Target: helix-turn-helix type 11 domain-containing protein from Lacticaseibacillus, sequence MKRKTIPAGRLTAVLEQIHRGIERPVTVTEISKATGIPRRNIYECINLLIMQYDVPIGGVRSKGRHGIFIATNEAERAAAVTPLANSAREIQRRVNKLQQMEL
Binder: an 89-residue minibinder, starting sequence MSERAALDRFFVIAYVFKMEVIKEGERQGIDVDDLDWNLEELDRFLDKHPEAMLRVAAKIQRVQADPELAERVLEVVRNPGEDDDVVDQ

Modelled complex:
Amino acid sequence: MKRKTIPAGRLTAVLEQIHRGIERPVTVTEISKATGIPRRNIYECINLLIMQYDVPIGGVRSKGRHGIFIATNEAERAAAVTPLANSAREIQRRVNKLQQMEL
Amino acid sequence: MSERAALDRFFVIAYVFKMEVIKEGERQGIDVDDLDWNLEELDRFLDKHPEAMLRVAAKIQRVQADPELAERVLEVVRNPGEDDDVVDQ
Repeated sequence: MKRKTIPAGRLTAVLEQIHRGIERPVTVTEISKATGIPRRNIYECINLLIMQYDVPIGGVRSKGRHGIFIATNEAERAAAVTPLANSAREIQRRVNKLQQMEL
Repeated sequence: MSERAALDRFFVIAYVFKMEVIKEGERQGIDVDDLDWNLEELDRFLDKHPEAMLRVAAKIQRVQADPELAERVLEVVRNPGEDDDVVDQ
């Protein structure tokens, strides 16, 4: 895979599409349509916004609400972090089991 | 576990999954750009490619056994320059 960097304008364009508050989520598909940026690159932007720029982006996936948002209070911050921690834990359990069975 | 440590663990695992999905997509001739690039969807993709999933499992175990490698992964996650897969092998 060839080396690539995220253009600075692309990061700003993605950030501008994400609303504050869990009540107004936006999907990655909607961001992709609005910006013309491929979905994979939008996920790369989201990861960078969280890890380098400390933007508290969370996801919500419930009936009637689906997408990402910027957390505005402690309850929303917890809602953003808890699903990520749970997903990592579930994957960790699977990895551990597979490593025990690889023989 | 602190919120920071939980995020770090998540992003390290997501990195290993992401790099393997890209490699497996290239190997299979599948366009992966349209996947939902969250950890659950990457896991579902690899469920259909069991040899790739075994490589992911081995890489995750290696990263978790080697704090220096884990820190290298986090450095790449925080400062992307599109280096080669740092958990190669």

Every structure and every change in binding described here is computed; none has been measured in the laboratory.

## L54R

Leu54 sits on the binder's third helix, where it packs against the target's Leu98. The starting design is the parent sequence. Does swapping this greasy residue for a long, positively charged arginine carry any predicted binding penalty?

None, and no predicted bonus either: the two rank about the same, so the parent sequence keeps Leu54. Arg54 leaves Leu98 and lies against the target's Leu103 instead. Probably the long arginine chain makes up in one place for the contact lost in the other.

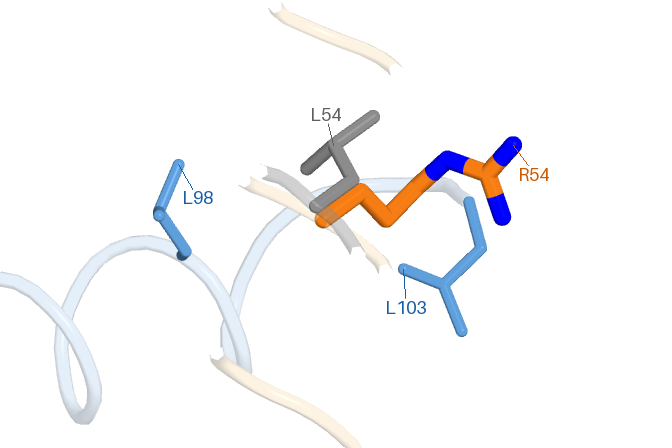
Close-up of L54R, with the old side chain in gray, the new one in orange, and the target's Leu98 and Leu103 in blue. Each close-up shows one of several predicted models, with close polar atoms joined by dashes; the text goes by what most predictions agree on, which may be fewer bonds.

## I13L

Ile13, on the binder's first helix, packs against Ala88 and Ile91 of the target. Leucine has the same number of carbons, branched at a different point. If we introduce I13L, should we expect the binder to improve?

No, a decline is predicted, and the parent sequence keeps Ile13. The model does not settle on a trustworthy placement for this variant, so there are no new contacts to read. Since size and greasiness barely change, the likely culprit is side-chain shape.

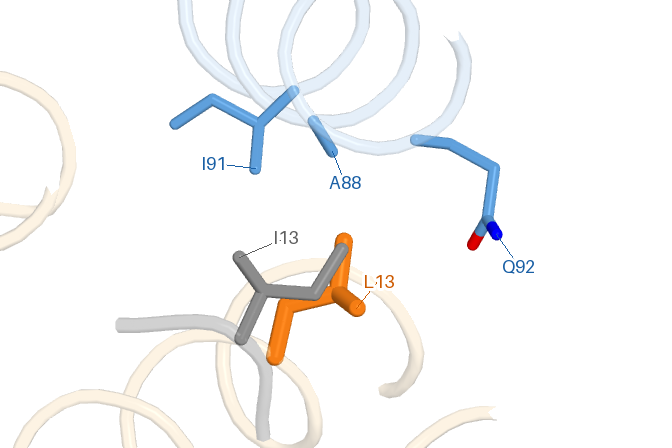
Close-up of I13L, with the target's Ala88, Ile91 and Gln92.

## K18R

Further along the first helix, the binder's Lys18 forms a salt bridge with the target's Glu44. Arginine is also positively charged, but its head group is bulkier. Does K18R weaken or strengthen the binder's predicted grip?

It weakens it, so Lys18 stays in the parent sequence. Again the variant has no reliably modelled position, and the contacts cannot explain the loss. Charge alone does not account for it, since both residues carry the same one; the larger head group may simply fit less well.

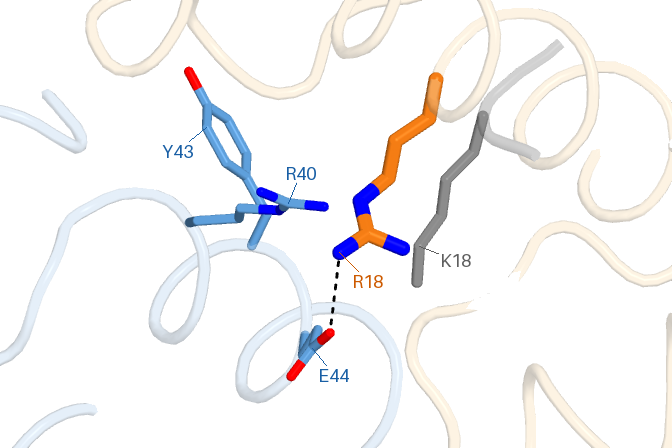
Close-up of K18R, with the target's Arg40, Tyr43 and Glu44.

## R78K

Arg78 lies on the binder's fourth helix and packs against the target's Met51. Lysine would keep the positive charge on a slimmer side chain. Would the R78K variant be preferred over the parent sequence for engaging the target?

No, the parent sequence is predicted to bind better, and it carries on unchanged. The new side chain cannot be placed with confidence. One plausible reading is that lysine, lacking arginine's broad, flat head group, covers Met51 less well.

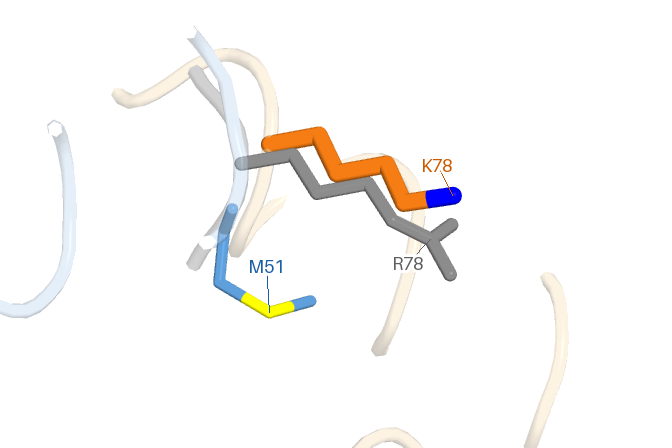
Close-up of R78K, with the target's Met51.

## F10Y

Phe10, on the binder's first helix, packs against the target's Leu84. Tyrosine keeps the aromatic ring and adds a polar hydroxyl. What happens to predicted binding if we go with F10Y?

It improves by a large margin, and Tyr10 becomes part of the parent sequence. Tyr10 still packs on Leu84 and now also reaches Ala88, while the binder's Ile13 loses its contact with Ile91. The ring seems to keep its greasy contact while the hydroxyl suits more polar surroundings, though these modest changes do not fully explain so large a gain.

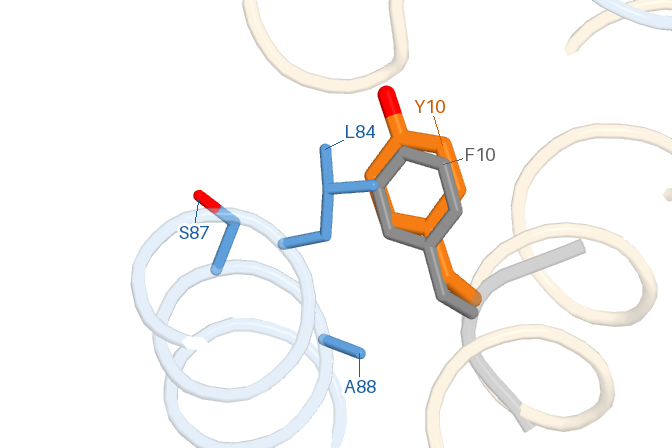
Close-up of F10Y, with the target's Leu84, Ser87 and Ala88.

## D36W

Asp36 sits in the loop between the binder's first two helices. It forms a salt bridge with the target's Arg39, and both hydrogen-bonds to and packs against Tyr43. Is there any predicted binding penalty from replacing it with tryptophan, a large aromatic?

Yes, a heavy one, and Asp36 remains in the parent sequence. Trp36 still packs on Tyr43, but the salt bridge and hydrogen bond are gone. Elsewhere the binder's Ile13 gains Ile91 and its Lys18 gains a salt bridge with Glu44, which evidently does not compensate. The likely reason is the loss of a negative charge beside Arg39.

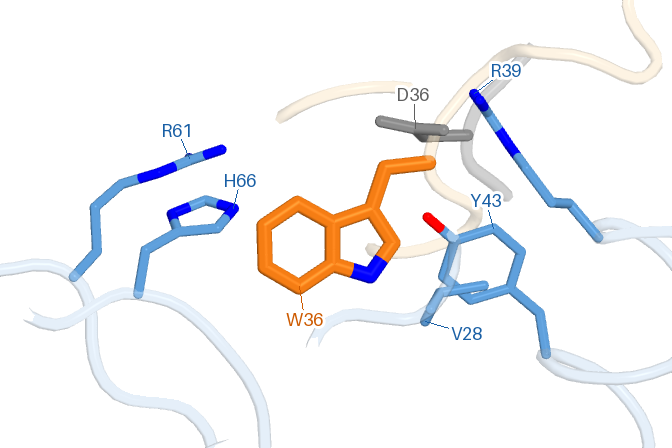
Close-up of D36W, with the target's Val28, Arg39, Tyr43, Arg61 and His66.

## E40D

Glu40, on the binder's second helix, hydrogen-bonds to the target's Ser87. Aspartate has the same charge on a side chain one carbon shorter. Should we expect E40D to improve the binder?

Yes, improvement is predicted, and Asp40 joins Tyr10 in the parent sequence. The hydrogen bond to Ser87 is still there, so the listed contacts do not reveal where the gain comes from. Perhaps the shorter, less flexible side chain makes the same bond at a lower cost in freedom.

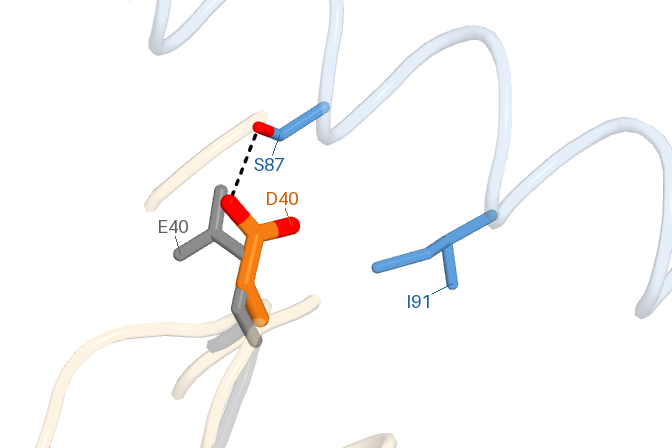
Close-up of E40D, with the target's Ser87 and Ile91.

## I22E

Ile22 lies toward the end of the binder's first helix and, in the current parent sequence, holds no steady contact with the target. Does exchanging it for a negatively charged glutamate weaken or strengthen the predicted grip?

It strengthens it, and Glu22 is carried forward. The new side chain packs on the target's Arg40 and forms a salt bridge with it. Contacts also appear elsewhere on the binder: Arg9 with Ala88, Met53 with Arg94, and Ala57 with Val95. Attraction between opposite charges, where there had been no steady contact, is the probable source of the gain.

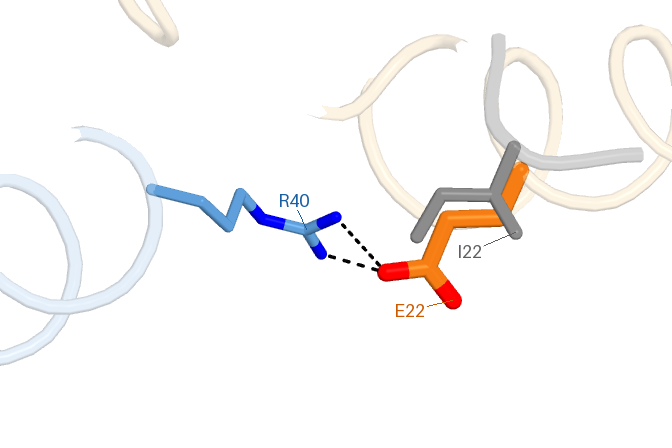
Close-up of I22E, with the target's Arg40.

## A6T

Ala6, near the start of the binder's first helix, only grazes Val81 and Ala85 of the target. Threonine is somewhat larger and carries a hydroxyl. Would the A6T variant be preferred over the parent sequence?

No; neither is predicted to bind better, and Ala6 stays. Thr6 does press more firmly on Val81 and Ala85, but the binder's Ile13 loses its contact with Ala88. The small gain and the small loss may cancel.

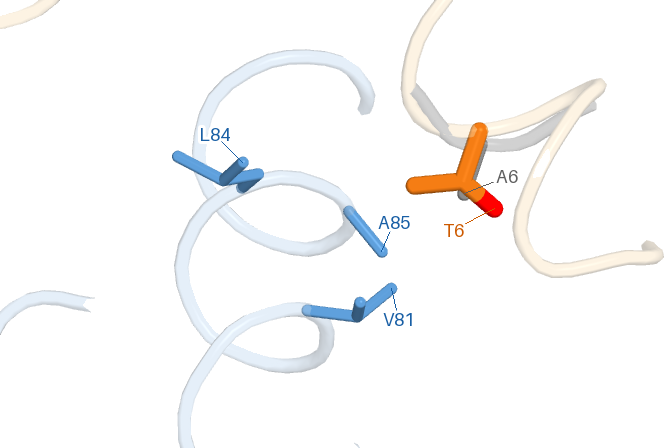
Close-up of A6T, with the target's Val81, Leu84 and Ala85.

## Y10G

Tyr10, now in the parent sequence, packs on the target's Leu84 from the first helix. Glycine has no side chain beyond a hydrogen. What happens to predicted binding with Y10G?

It gets far weaker, so Tyr10 stays. The model finds no dependable arrangement for this variant. Removing the aromatic ring takes away what packed on Leu84, and glycine also tends to loosen a helix; either could contribute.

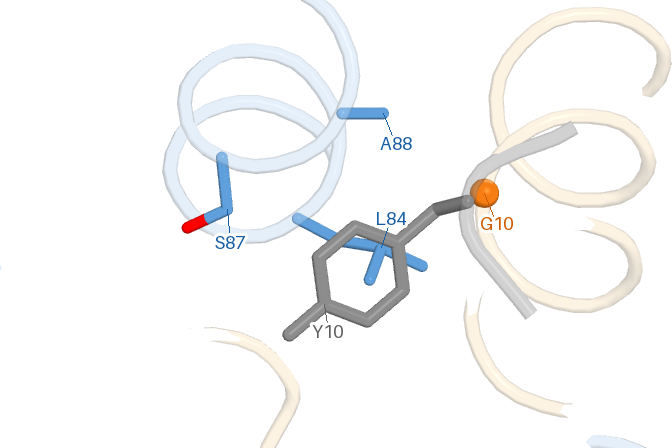
Close-up of Y10G, with the target's Leu84, Ser87 and Ala88.

## N79H

Asn79 sits in the loop after the binder's fourth helix and hydrogen-bonds to the target's Gln52. Histidine is larger, with a polar ring. Is there a predicted binding penalty for N79H?

None, and no bonus: the variant ranks about level, and the parent sequence keeps Asn79. His79 packs against Gln52 instead of hydrogen-bonding to it. One kind of contact with the same neighbor seems to stand in for the other.

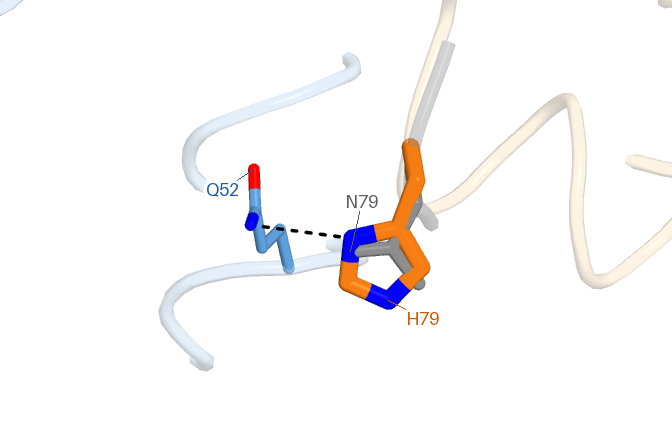
Close-up of N79H, with the target's Gln52.

## R9L

Arg9, on the binder's first helix, packs along Ala88 and Gln92 of the target. Leucine is greasy, shorter and uncharged. If R9L is introduced, should the binder improve?

No, a steep decline is predicted, and Arg9 stays. Yet Leu9 still packs on both Ala88 and Gln92. Elsewhere on the binder, Met53 loses Arg94 and Gln64 loses its hydrogen bond to Gln92, while Ile13 gains Ile91. With the local packing kept, the missing charge and polarity of arginine are the likelier problem.

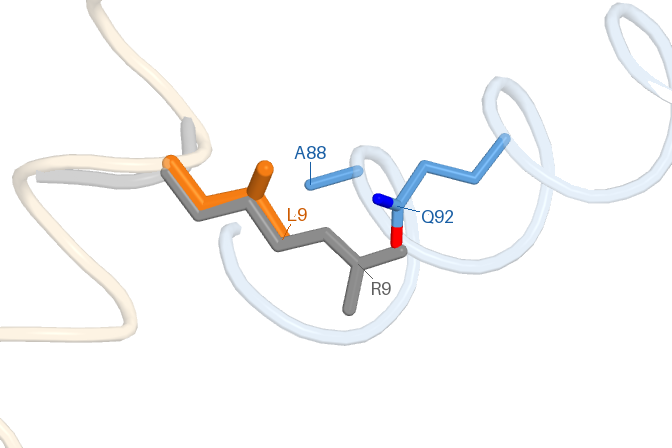
Close-up of R9L, with the target's Ala88 and Gln92.

## W37D

Trp37, in the loop between the binder's first two helices, packs on Arg40 and Tyr43 of the target. Aspartate is small and negatively charged. Does W37D weaken or strengthen the predicted grip?

It weakens it, and Trp37 is retained. Asp37 ends up near the target's Glu44, a like charge, although its backbone now hydrogen-bonds to Asn47. The binder's Glu22 and Asp33 both lose their salt bridges with Arg40, and Arg9 loses Ala88. The likely reason is that a broad aromatic surface has been traded for a charge with an unfavorable neighbor.

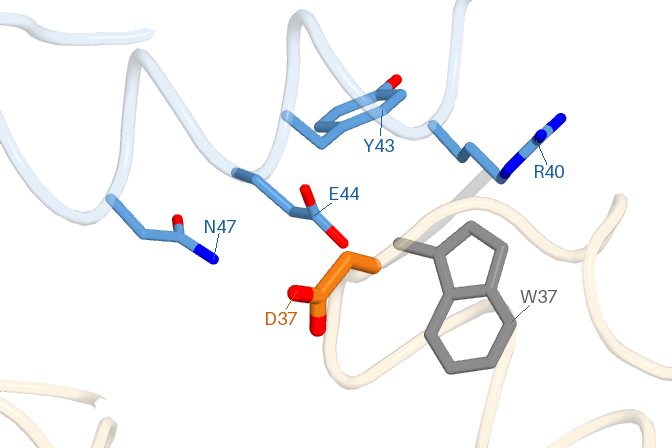
Close-up of W37D, with the target's Arg40, Tyr43, Glu44 and Asn47.

## F11L

Phe11, on the first helix, packs against three target residues: Asn47, Ile50 and Met51. Leucine is also greasy, but smaller and without a ring. Would the F11L variant be preferred over the parent sequence?

No, the parent sequence is predicted to bind far better, so Phe11 stays. No reliable placement emerges for Leu11. The smaller side chain probably cannot fill the space that the phenylalanine ring occupies among those three residues.

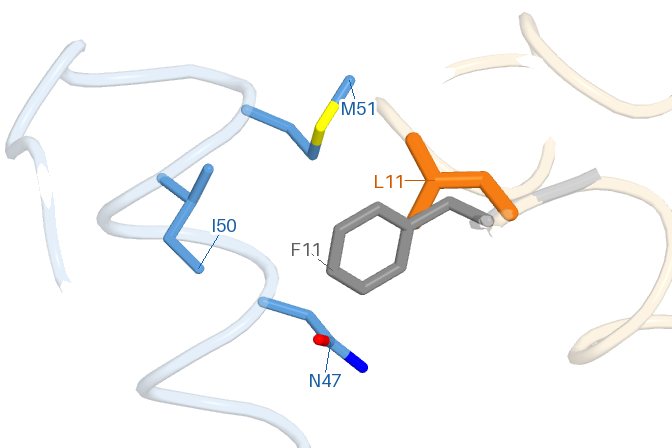
Close-up of F11L, with the target's Asn47, Ile50 and Met51.

## R78Y

Arg78, on the binder's fourth helix, packs on the target's Met51, and its backbone hydrogen-bonds to Gln52. Tyrosine offers an aromatic ring but no positive charge. What happens to predicted binding with R78Y?

It weakens greatly, and Arg78 stays. Tyr78 still packs on Met51, but the backbone bond to Gln52 is lost, as is the one from the binder's Asp34 to Arg39. A new hydrogen bond between the binder's Gln61 and Asn96 does not make up for this. Touching Met51 is evidently not enough; the position seems to need arginine's combination of charge and shape.

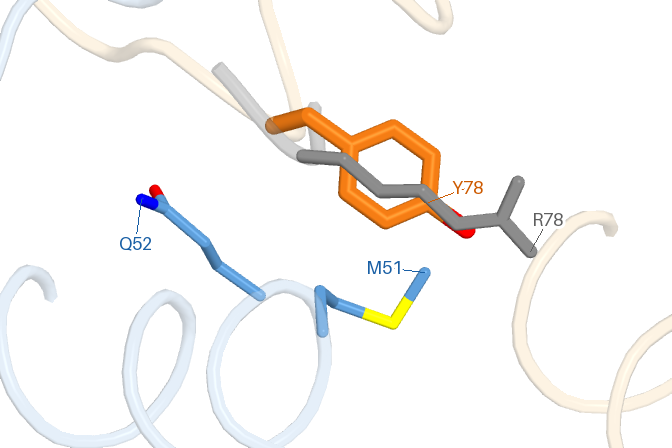
Close-up of R78Y, with the target's Met51 and Gln52.

## R9I

Arg9 again, packing on the target's Ala88 and Gln92. Isoleucine is greasy like leucine, but branched closer to the backbone. Does R9I carry any predicted binding penalty?

Yes, a large one, and the parent sequence still keeps Arg9. Ile9 only skims Ala88 and Gln92. The binder also loses Leu7 on Ile50, Met53 on Arg94, and the backbone hydrogen bond from Asp34 to Arg39, gaining only Ile13 on Gln92. An uncharged, shorter side chain again looks like a poor substitute for arginine.

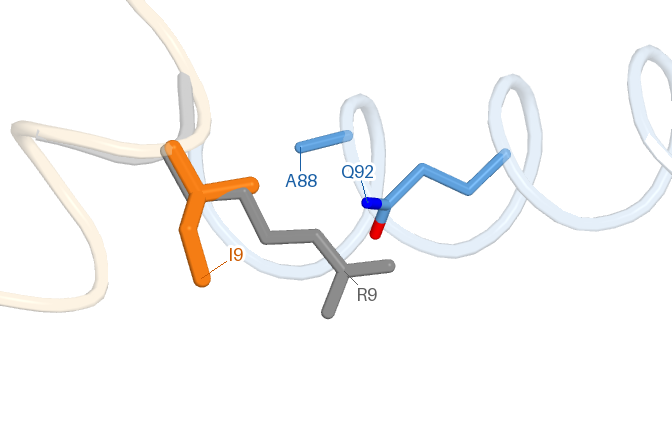
Close-up of R9I, with the target's Ala88 and Gln92.

## D36Y

Asp36 still holds its salt bridge with the target's Arg39, along with its hydrogen bond and packing on Tyr43. Tyrosine is aromatic and uncharged, but has a hydroxyl. Should we expect D36Y to improve the binder?

No, a large decline is predicted, and Asp36 stays. Tyr36 has only a light touch on Tyr43, and the salt bridge is gone. The binder's Ile13 gains Ile91 and its Leu39 gains Ser87, but Leu7 loses Ile50, Ala57 loses Gln99, and Asp34 loses its backbone bond to Arg39. The missing negative charge is the probable cause.

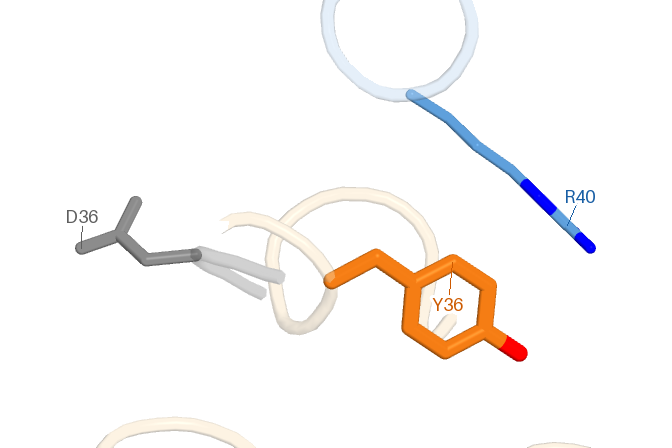
Close-up of D36Y, with the old binder laid onto the new pose and the target's Arg40 drawn.

## The sequence that remains

The best predicted design is the parent sequence as it now stands, carrying F10Y/I22E/E40D. It ranks far better than the starting design.

Final sequence: MSERAALDRYFVIAYVFKMEVEKEGERQGIDVDDLDWNLDELDRFLDKHPEAMLRVAAKIQRVQADPELAERVLEVVRNPGEDDDVVDQ

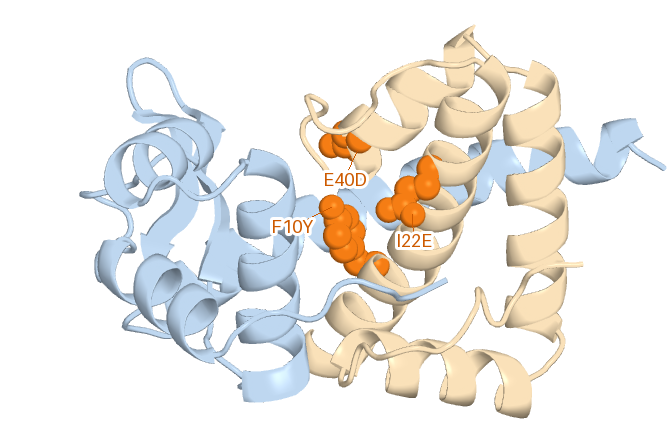
The whole final complex, with the target in pale blue, the binder in pale orange, and the side chains that differ from the start as orange spheres.

## What this target wants from a binder

The predictions favor a first helix with a well-fitted greasy and aromatic face. Position 10 wants an aromatic ring, with tyrosine preferred to phenylalanine and glycine very poor. Position 11 wants phenylalanine rather than the smaller leucine, and position 13 favors isoleucine over leucine.

They also favor negative charges facing the target's arginines. Asp36 beside Arg39 is poorly replaced by either aromatic tried, and Glu22 beside Arg40 is a predicted gain. Asp43 and Asp47 make similar salt bridges with Arg94, but no substitution tests them. At position 40, aspartate is preferred to glutamate, for reasons the contacts leave open.

Positive residues matter too. Position 9 favors arginine over leucine or isoleucine, position 78 favors arginine over lysine or tyrosine, and position 18, facing Glu44, favors lysine over arginine. In the loop, position 37 favors tryptophan over aspartate.

Positions 6, 54 and 79 look tolerant of the single changes tried there. What to avoid is trading away the charge at 9 or 36, shrinking the ring at 10 or 11, placing a negative charge near Glu44, or assuming that a similar residue, or one that keeps the same contact, will serve equally well.